Nanobody designs against a peptidoglycan binding domain-containing protein from Candidatus Levybacteria

Target sequence: MQQTKKQKLRVKRKKFGLVLMLTGYSILLLTGFSYLVQLRFFPDALISPISKQSFASIAAVLERKKIAYESIEKIDNYYLIRMKDNGEVLIPDKKNLEEQVSSLQLILARLKIEGKTFRRLDFRYEKTVILF

Starting nanobody sequence: QVQLVESGGGLVQAGGSLRLSCAASGYISDDYVFGWFRQAPGKEREGVAAMNGAGDSTLYADSVKGRFTISRDKGKNTVYLQMDSLKPEDTATYYCAAINYPRADDDNIQWGQGTQVTVSS

Computed backbone of the complex, before any changes:
Amino acid sequence: MQQTKKQKLRVKRKKFGLVLMLTGYSILLLTGFSYLVQLRFFPDALISPISKQSFASIAAVLERKKIAYESIEKIDNYYLIRMKDNGEVLIPDKKNLEEQVSSLQLILARLKIEGKTFRRLDFRYEKTVILF
Amino acid sequence: QVQLVESGGGLVQAGGSLRLSCAASGYISDDYVFGWFRQAPGKEREGVAAMNGAGDSTLYADSVKGRFTISRDKGKNTVYLQMDSLKPEDTATYYCAAINYPRADDDNIQWGQGTQVTVSS
Repeated sequence: MQQTKKQKLRVKRKKFGLVLMLTGYSILLLTGFSYLVQLRFFPDALISPISKQSFASIAAVLERKKIAYESIEKIDNYYLIRMKDNGEVLIPDKKNLEEQVSSLQLILARLKIEGKTFRRLDFRYEKTVILF
Repeated sequence: QVQLVESGGGLVQAGGSLRLSCAASGYISDDYVFGWFRQAPGKEREGVAAMNGAGDSTLYADSVKGRFTISRDKGKNTVYLQMDSLKPEDTATYYCAAINYPRADDDNIQWGQGTQVTVSS
């Protein structure tokens, strides 16, 4: 009769061990899978705050193209870029930033070669508007 | 430092074509801007065409759109201006220019020596 109690206790311990092992395995799988998904599909999300992504994108393109600026401000649906000479550049957030900044690069180079300054370059329209 | 040498100018009849070349010596990165400028006697220098070193953006003067094409051969380190449907008004000295830092005050503009294009009527 003592052997029947021992058998029931052994079965409960085996069931608790199985549950603990399955629970631990599930936690390791979920944690490992989440980590691998984040590394595989969102590598930059682990090192970059989400609040800086839009500014980092336009700032990175400007710096790669060697365009000097004082500040970048997001206003509703466009970026306001203040230049070192107090010129303003307005770039819409819904257009391809790479294309817009490349166009800015060419316009800035032309104006520099021509010896001209500007107060505003506005990219929000079909044609770029230059206010002198 | 980049040195620029233009070639391909000459005399051509109206409606004809010329291709200008601008051979660059030295390192050319994607952040360079290349431009073609022209100056006719008694007129101010004007921009004709520009492109960035990456080749992903171009800019043309309205007077040459559809007739002139700027291009680059990275392998030959050369920038081209294909000029089609030439008009007497296109007669000028054509200059190639390169700028590494368009808005940086301490950058130098690199200029070629110029090549003459004359379009007879």

The site centres on a target helix that includes Gln105, Leu106, Ala109, Lys112 and Ile113, with Lys66, Asp85 and Phe118 in nearby loops. Numbering is sequential along each chain, with no antibody scheme. Nothing here is measured in a lab: every structure and every outcome is a computed prediction. Each design mutates the reference, the best binder so far, and is compared with it.

Owing to p.Tyr101Lys in CDR3, the complex is predicted to stay about as stable as before. The tyrosine rests against target Lys66, while the lysine instead makes a backbone hydrogen bond to target Lys112. The exchange appears even, and the reference keeps Tyr101.

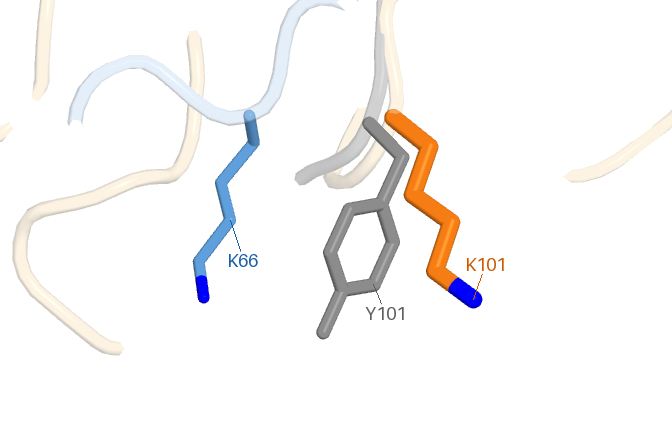
The p.Tyr101Lys site beside target Lys66, with the old side chain gray, the new one orange and target residues blue. Throughout, dashed lines are the polar contacts of just the one model drawn; some don't hold up in repeat predictions, and the text doesn't count them.

A quick look at p.Ala50Glu in CDR2 suggests that it greatly helps predicted binding. Alanine only grazes target Leu106, whereas glutamate lies against Leu106 and Arg110 and forms a salt bridge with the arginine. The longer, acidic side chain probably both fills space and complements the charge. This design becomes the reference.

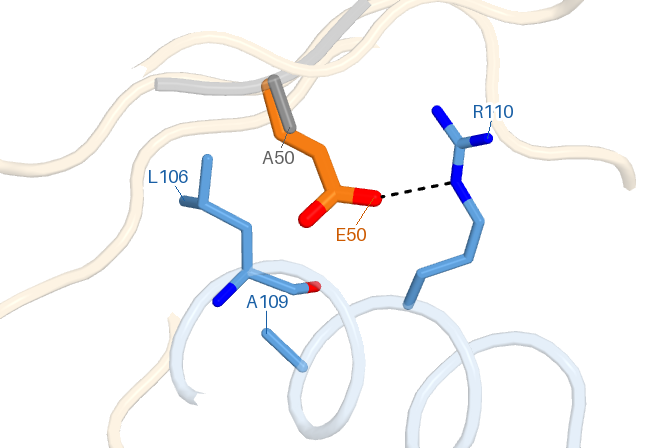
The p.Ala50Glu site with target Leu106, Ala109 and Arg110.

The CDR3 pair p.Pro102Leu and p.Arg103Trp gives a better predicted binder. Proline hardly reaches target Lys66 and Ala68, but leucine, whose backbone has the amide hydrogen that proline lacks, forms backbone hydrogen bonds with both. It also nestles against target Ile67, Gln105, Leu108 and Ala109. Tryptophan trades the arginine's salt bridge with target Glu63 for a largely hydrophobic patch of Met83, Leu108, Leu111, Lys112 and Phe118, plus a hydrogen bond to Asp85. Neither mutation can be credited alone, and both enter the reference.

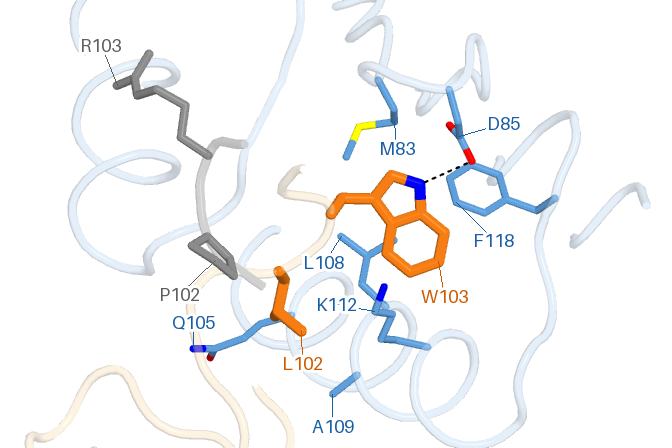
The p.Pro102Leu and p.Arg103Trp sites, with the old binder laid onto the new pose, among target Met83, Asp85, Gln105, Leu108, Ala109, Lys112 and Phe118.

Once p.Tyr101Gly is in the sequence, affinity is expected to be about the same. Glycine loses most of the tyrosine's contact with target Lys66, but binder Asn100 gains a hydrogen bond to that lysine. The aromatic ring seems dispensable, though the reference is unchanged.

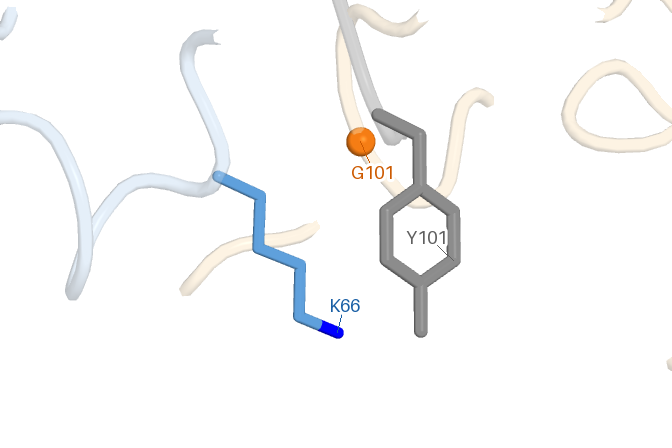
The p.Tyr101Gly site next to target Lys66.

For the variant with p.Leu102Phe and p.Trp103Arg, the computed result is a loss of binding relative to the reference. Phenylalanine touches only target Lys66, without the leucine's backbone hydrogen bonds, and arginine finds no stable partner in place of the tryptophan's hydrophobic patch. Losing this whole CDR3 grip probably explains the result, although the two effects cannot be separated. Both mutations are dropped.

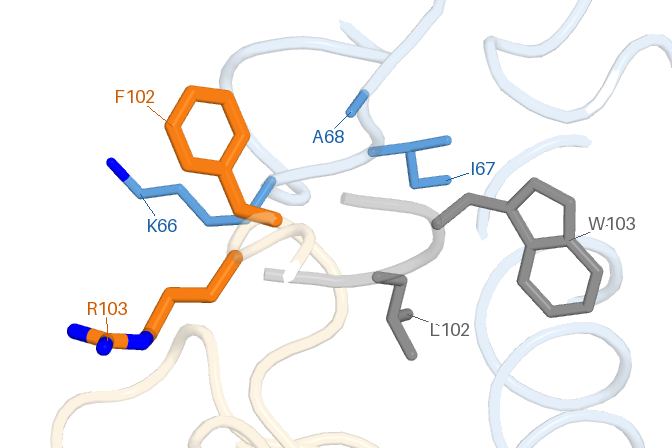
The p.Leu102Phe and p.Trp103Arg sites, with the old binder laid onto the new pose, near target Lys66, Ile67 and Ala68.

The verdict on p.Leu59Arg in CDR2 is an equivalent predicted binder. Leucine covers target Leu106, Ile107 and Arg110. Arginine keeps the first two contacts but brings a positive charge close to Arg110, a cost perhaps offset by a new hydrogen bond from binder Arg45 to the backbone of target Ile113. Leu59 stays.

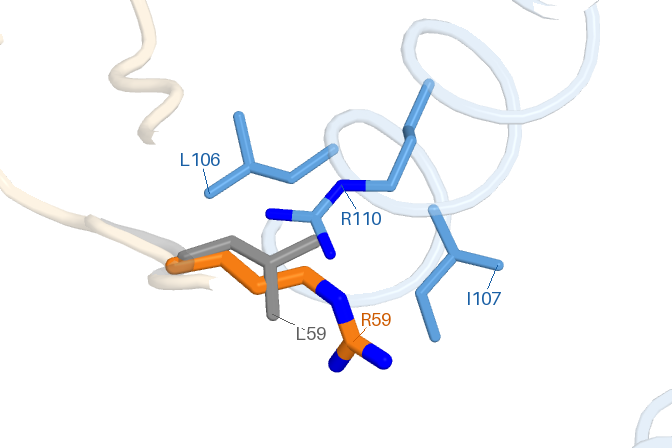
The p.Leu59Arg site with target Leu106, Ile107 and Arg110.

With p.Ile99Phe in CDR3, the modelled complex holds about as well as before. Isoleucine leans on target Lys112, and the larger ring also reaches Ala109 and Ile113. However, binder Leu102 loses target Ile67 and Leu108, and binder Ile109 loses Ile113, so gains and losses may cancel. The reference keeps Ile99.

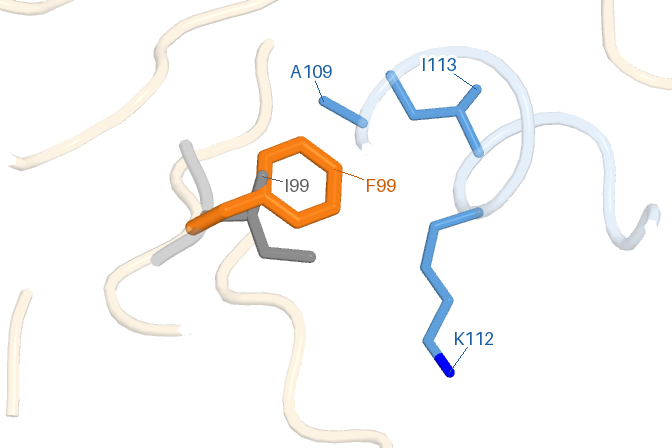
The p.Ile99Phe site with target Ala109, Lys112 and Ile113.

At first pass, p.Ile109Leu in CDR3 seems to help predicted binding. Both isomers sit against target Ile113, so the residue's own contacts do not explain the gain. Elsewhere, binder Ala97 meets Ile113 as binder Trp111 leaves it, binder Ser57 reaches target Leu106, and binder Glu50 adds a hydrogen bond to the backbone of target Arg110. The different branching may let the whole face settle better. Leu109 joins the reference.

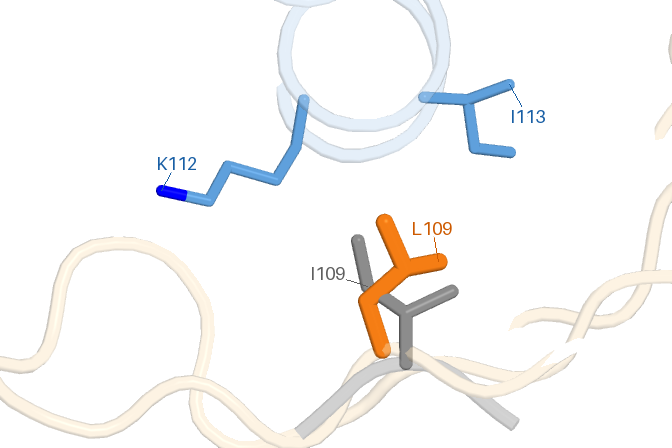
The p.Ile109Leu site with target Lys112 and Ile113.

The CDR2 mutation p.Asn52Met gives a much worse predicted binder. Asparagine hydrogen bonds to target Gln105, while methionine only lies against Gln105 and Leu106. Binder Asp31, Ser57 and Ile99 also each lose a contact, suggesting that the longer, nonpolar side chain disturbs the fit around it. Asn52 is retained.

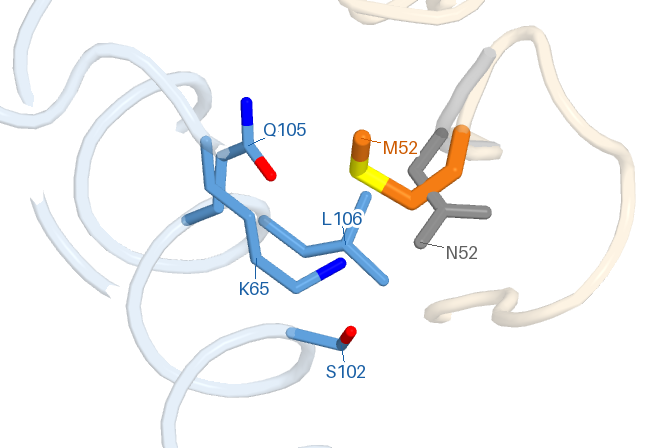
The p.Asn52Met site with target Lys65, Ser102, Gln105 and Leu106.

Once p.Leu102Ser and p.Asp107Trp are both in CDR3, expected affinity is far lower. The small, polar serine holds none of the leucine's packing or backbone hydrogen bonds. Tryptophan rests on target Lys112 but cannot replace the aspartate's salt bridge to it. Either change could be responsible, and neither is kept.

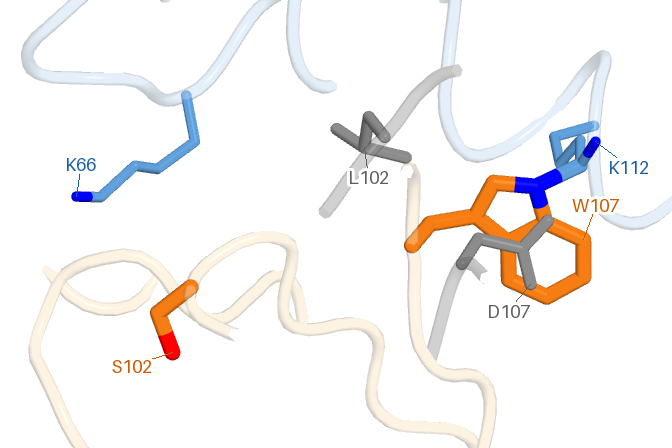
The p.Leu102Ser and p.Asp107Trp sites, with the old binder laid onto the new pose, near target Lys66 and Lys112.

When the p.Tyr101Ile variant is modelled, the result is a large loss of binding against the reference. Isoleucine leaves the tyrosine's partner, target Lys66, for Gln105 and Ala109, and binder Asp31 and Asn52 both lose their hydrogen bonds to Gln105. Since lysine and glycine are tolerated in earlier references, the likely problem is a β-branched side chain intruding on the helix, more than the missing ring. Tyr101 stays.

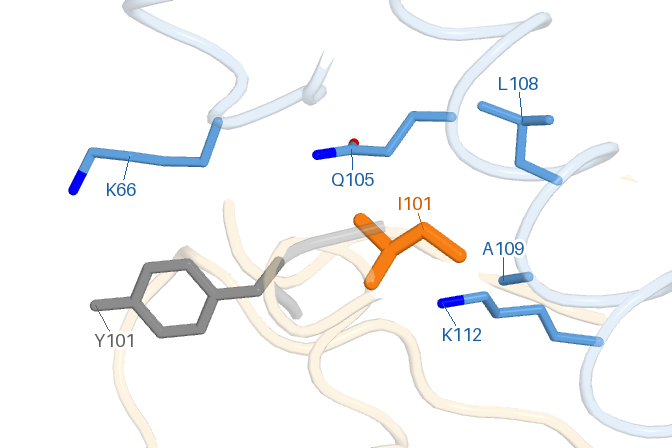
The p.Tyr101Ile site with target Lys66, Gln105, Leu108, Ala109 and Lys112.

For p.Tyr101Gly together with p.Asp107Glu, the predicted verdict is an equivalent binder. Glycine again gives up most contact with target Lys66. Glutamate preserves the aspartate's salt bridge with target Lys112 and adds some packing, which suggests that either acid can serve here. The reference does not change.

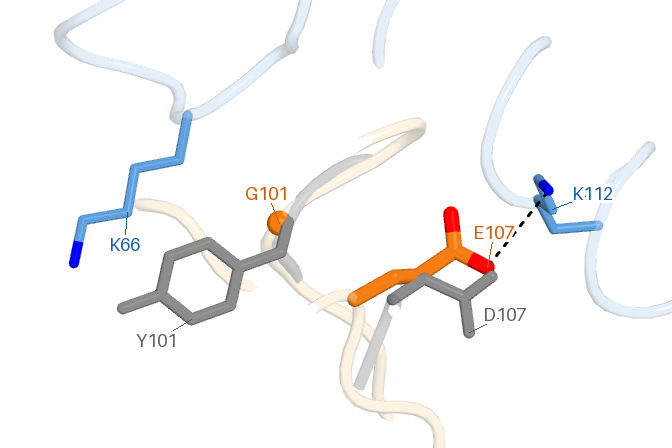
The p.Tyr101Gly and p.Asp107Glu sites with target Lys66 and Lys112.

Owing to p.Ala104Phe in CDR3, the modelled complex weakens. Alanine only brushes target Ala68, and phenylalanine does no more with target Lys84, so the ring finds no pocket. Binder Asp31 and Asn52 lose their hydrogen bonds to target Gln105, possibly because the bulk displaces the loops. Ala104 is retained.

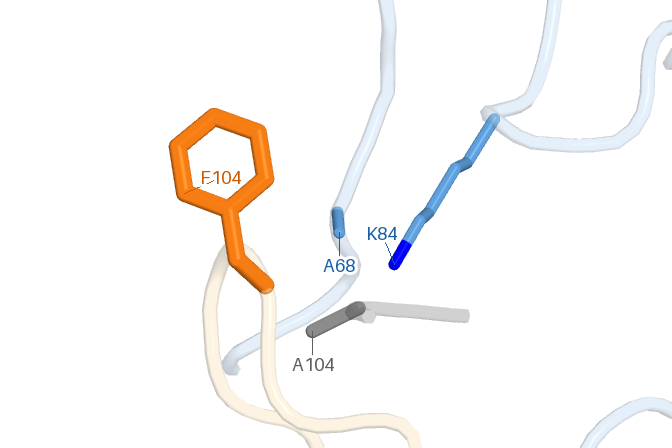
The p.Ala104Phe site with target Ala68 and Lys84.

A quick check of p.Asp105Ser in CDR3 suggests it is neutral for predicted binding. Aspartate scarcely meets target Lys84 and serine has no lasting contact, as expected of a peripheral position. The hydrogen bond from binder Asn52 to target Gln105 disappears here too, so its loss alone need not be costly. The reference keeps its aspartate.

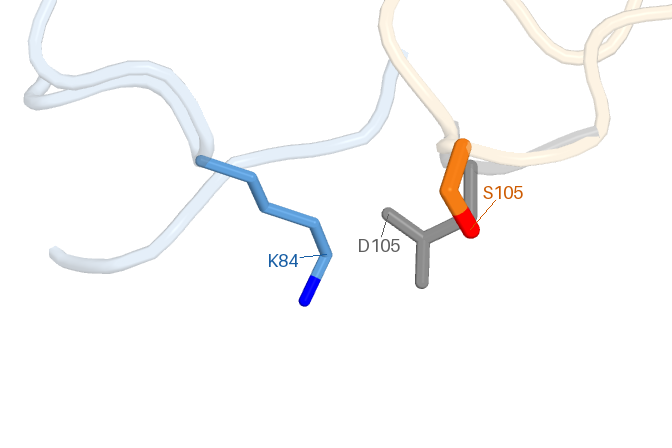
The p.Asp105Ser site near target Lys84.

The mutation p.Ile99Trp makes a far worse predicted binder. Isoleucine fits against target Ala109 and Lys112, whereas tryptophan contacts Ala109 and Ile113 and hydrogen bonds to the Ala109 backbone. The nanobody shifts position, and binder Asp31 and Val33 lose their hold on target Gln105. Given that phenylalanine is tolerated in an earlier reference, tryptophan probably exceeds the available room. It is not carried forward.

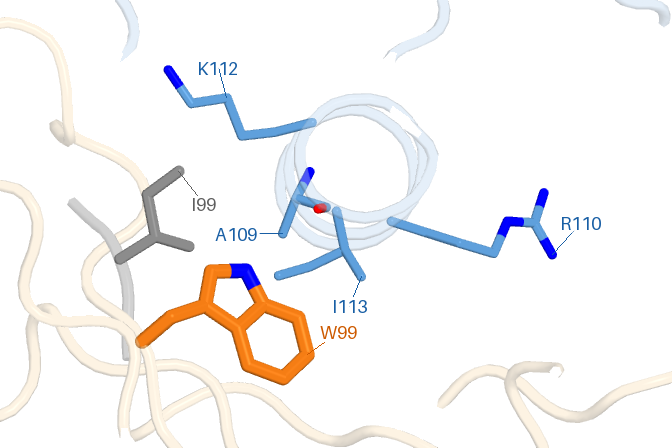
The p.Ile99Trp site with target Ala109, Arg110, Lys112 and Ile113.

Once p.Asp31Ala in CDR1 and p.Glu50Arg in CDR2 are in the sequence, predicted affinity is much lower. No reliable pose emerges, so the new contacts are unknown. In the reference, Asp31 forms a salt bridge with target Lys66 and Glu50 forms one with target Arg110. Removing the first charge and reversing the second plausibly spoils the match to this basic surface, but the share of each is unresolved. Both are rejected.

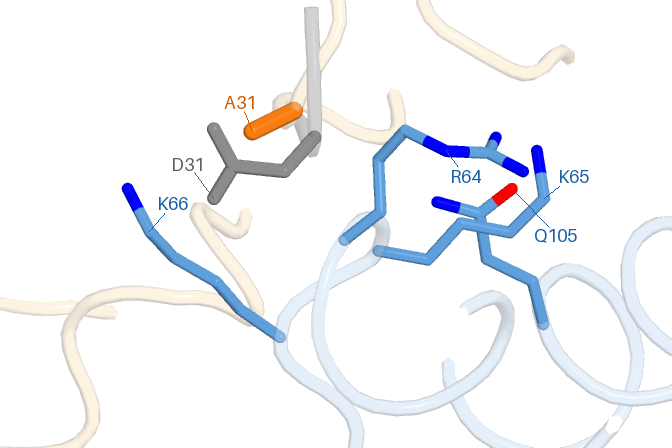
The p.Asp31Ala site, with the variant laid onto the earlier design's pose, near target Arg64, Lys65, Lys66 and Gln105.

The best design overall carries p.Ala50Glu, p.Pro102Leu, p.Arg103Trp and p.Ile109Leu. It is predicted to bind far better than the starting nanobody, with a confidently modelled interface.

Final nanobody sequence: QVQLVESGGGLVQAGGSLRLSCAASGYISDDYVFGWFRQAPGKEREGVAEMNGAGDSTLYADSVKGRFTISRDKGKNTVYLQMDSLKPEDTATYYCAAINYLWADDDNLQWGQGTQVTVSS

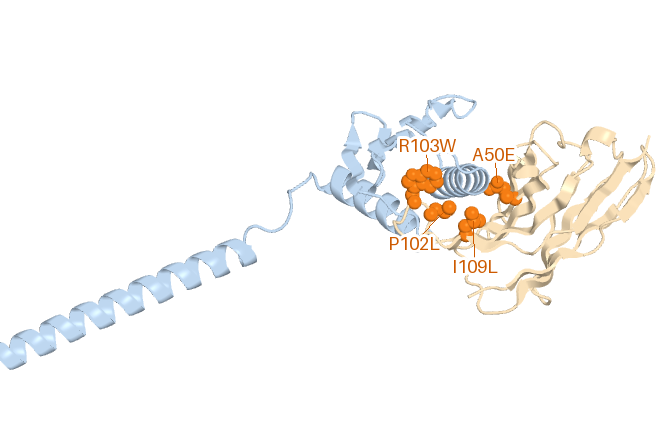
The whole final complex, with the target pale blue, the binder pale orange and side chains that differ from the start as orange spheres.

The predictions favor a binder that meets this target's basic residues with acids and its hydrophobic patches with well-fitted nonpolar side chains. Binder Glu50 against target Arg110 is the clearest single gain, and the favored designs also pair Asp31 with target Lys66 and an acid at binder position 107 with target Lys112. In CDR3, they combine Leu102, bonded to the backbone of the target's Lys66 to Ala68 loop, with Trp103 on the patch around target Leu108 and Phe118. Leucine is preferred to isoleucine at binder position 109, facing target Ile113, and the small, polar Asn52 suits target Gln105.

Binder positions 59 and 105 accept the substitutions tried, and 101 accepts lysine or glycine, all without predicted gain. The predictions argue against isoleucine at 101, methionine at 52, tryptophan at 99 and phenylalanine at 104, and against combinations that strip the acids at 31 and 50 or dismantle the Leu102 and Trp103 grip.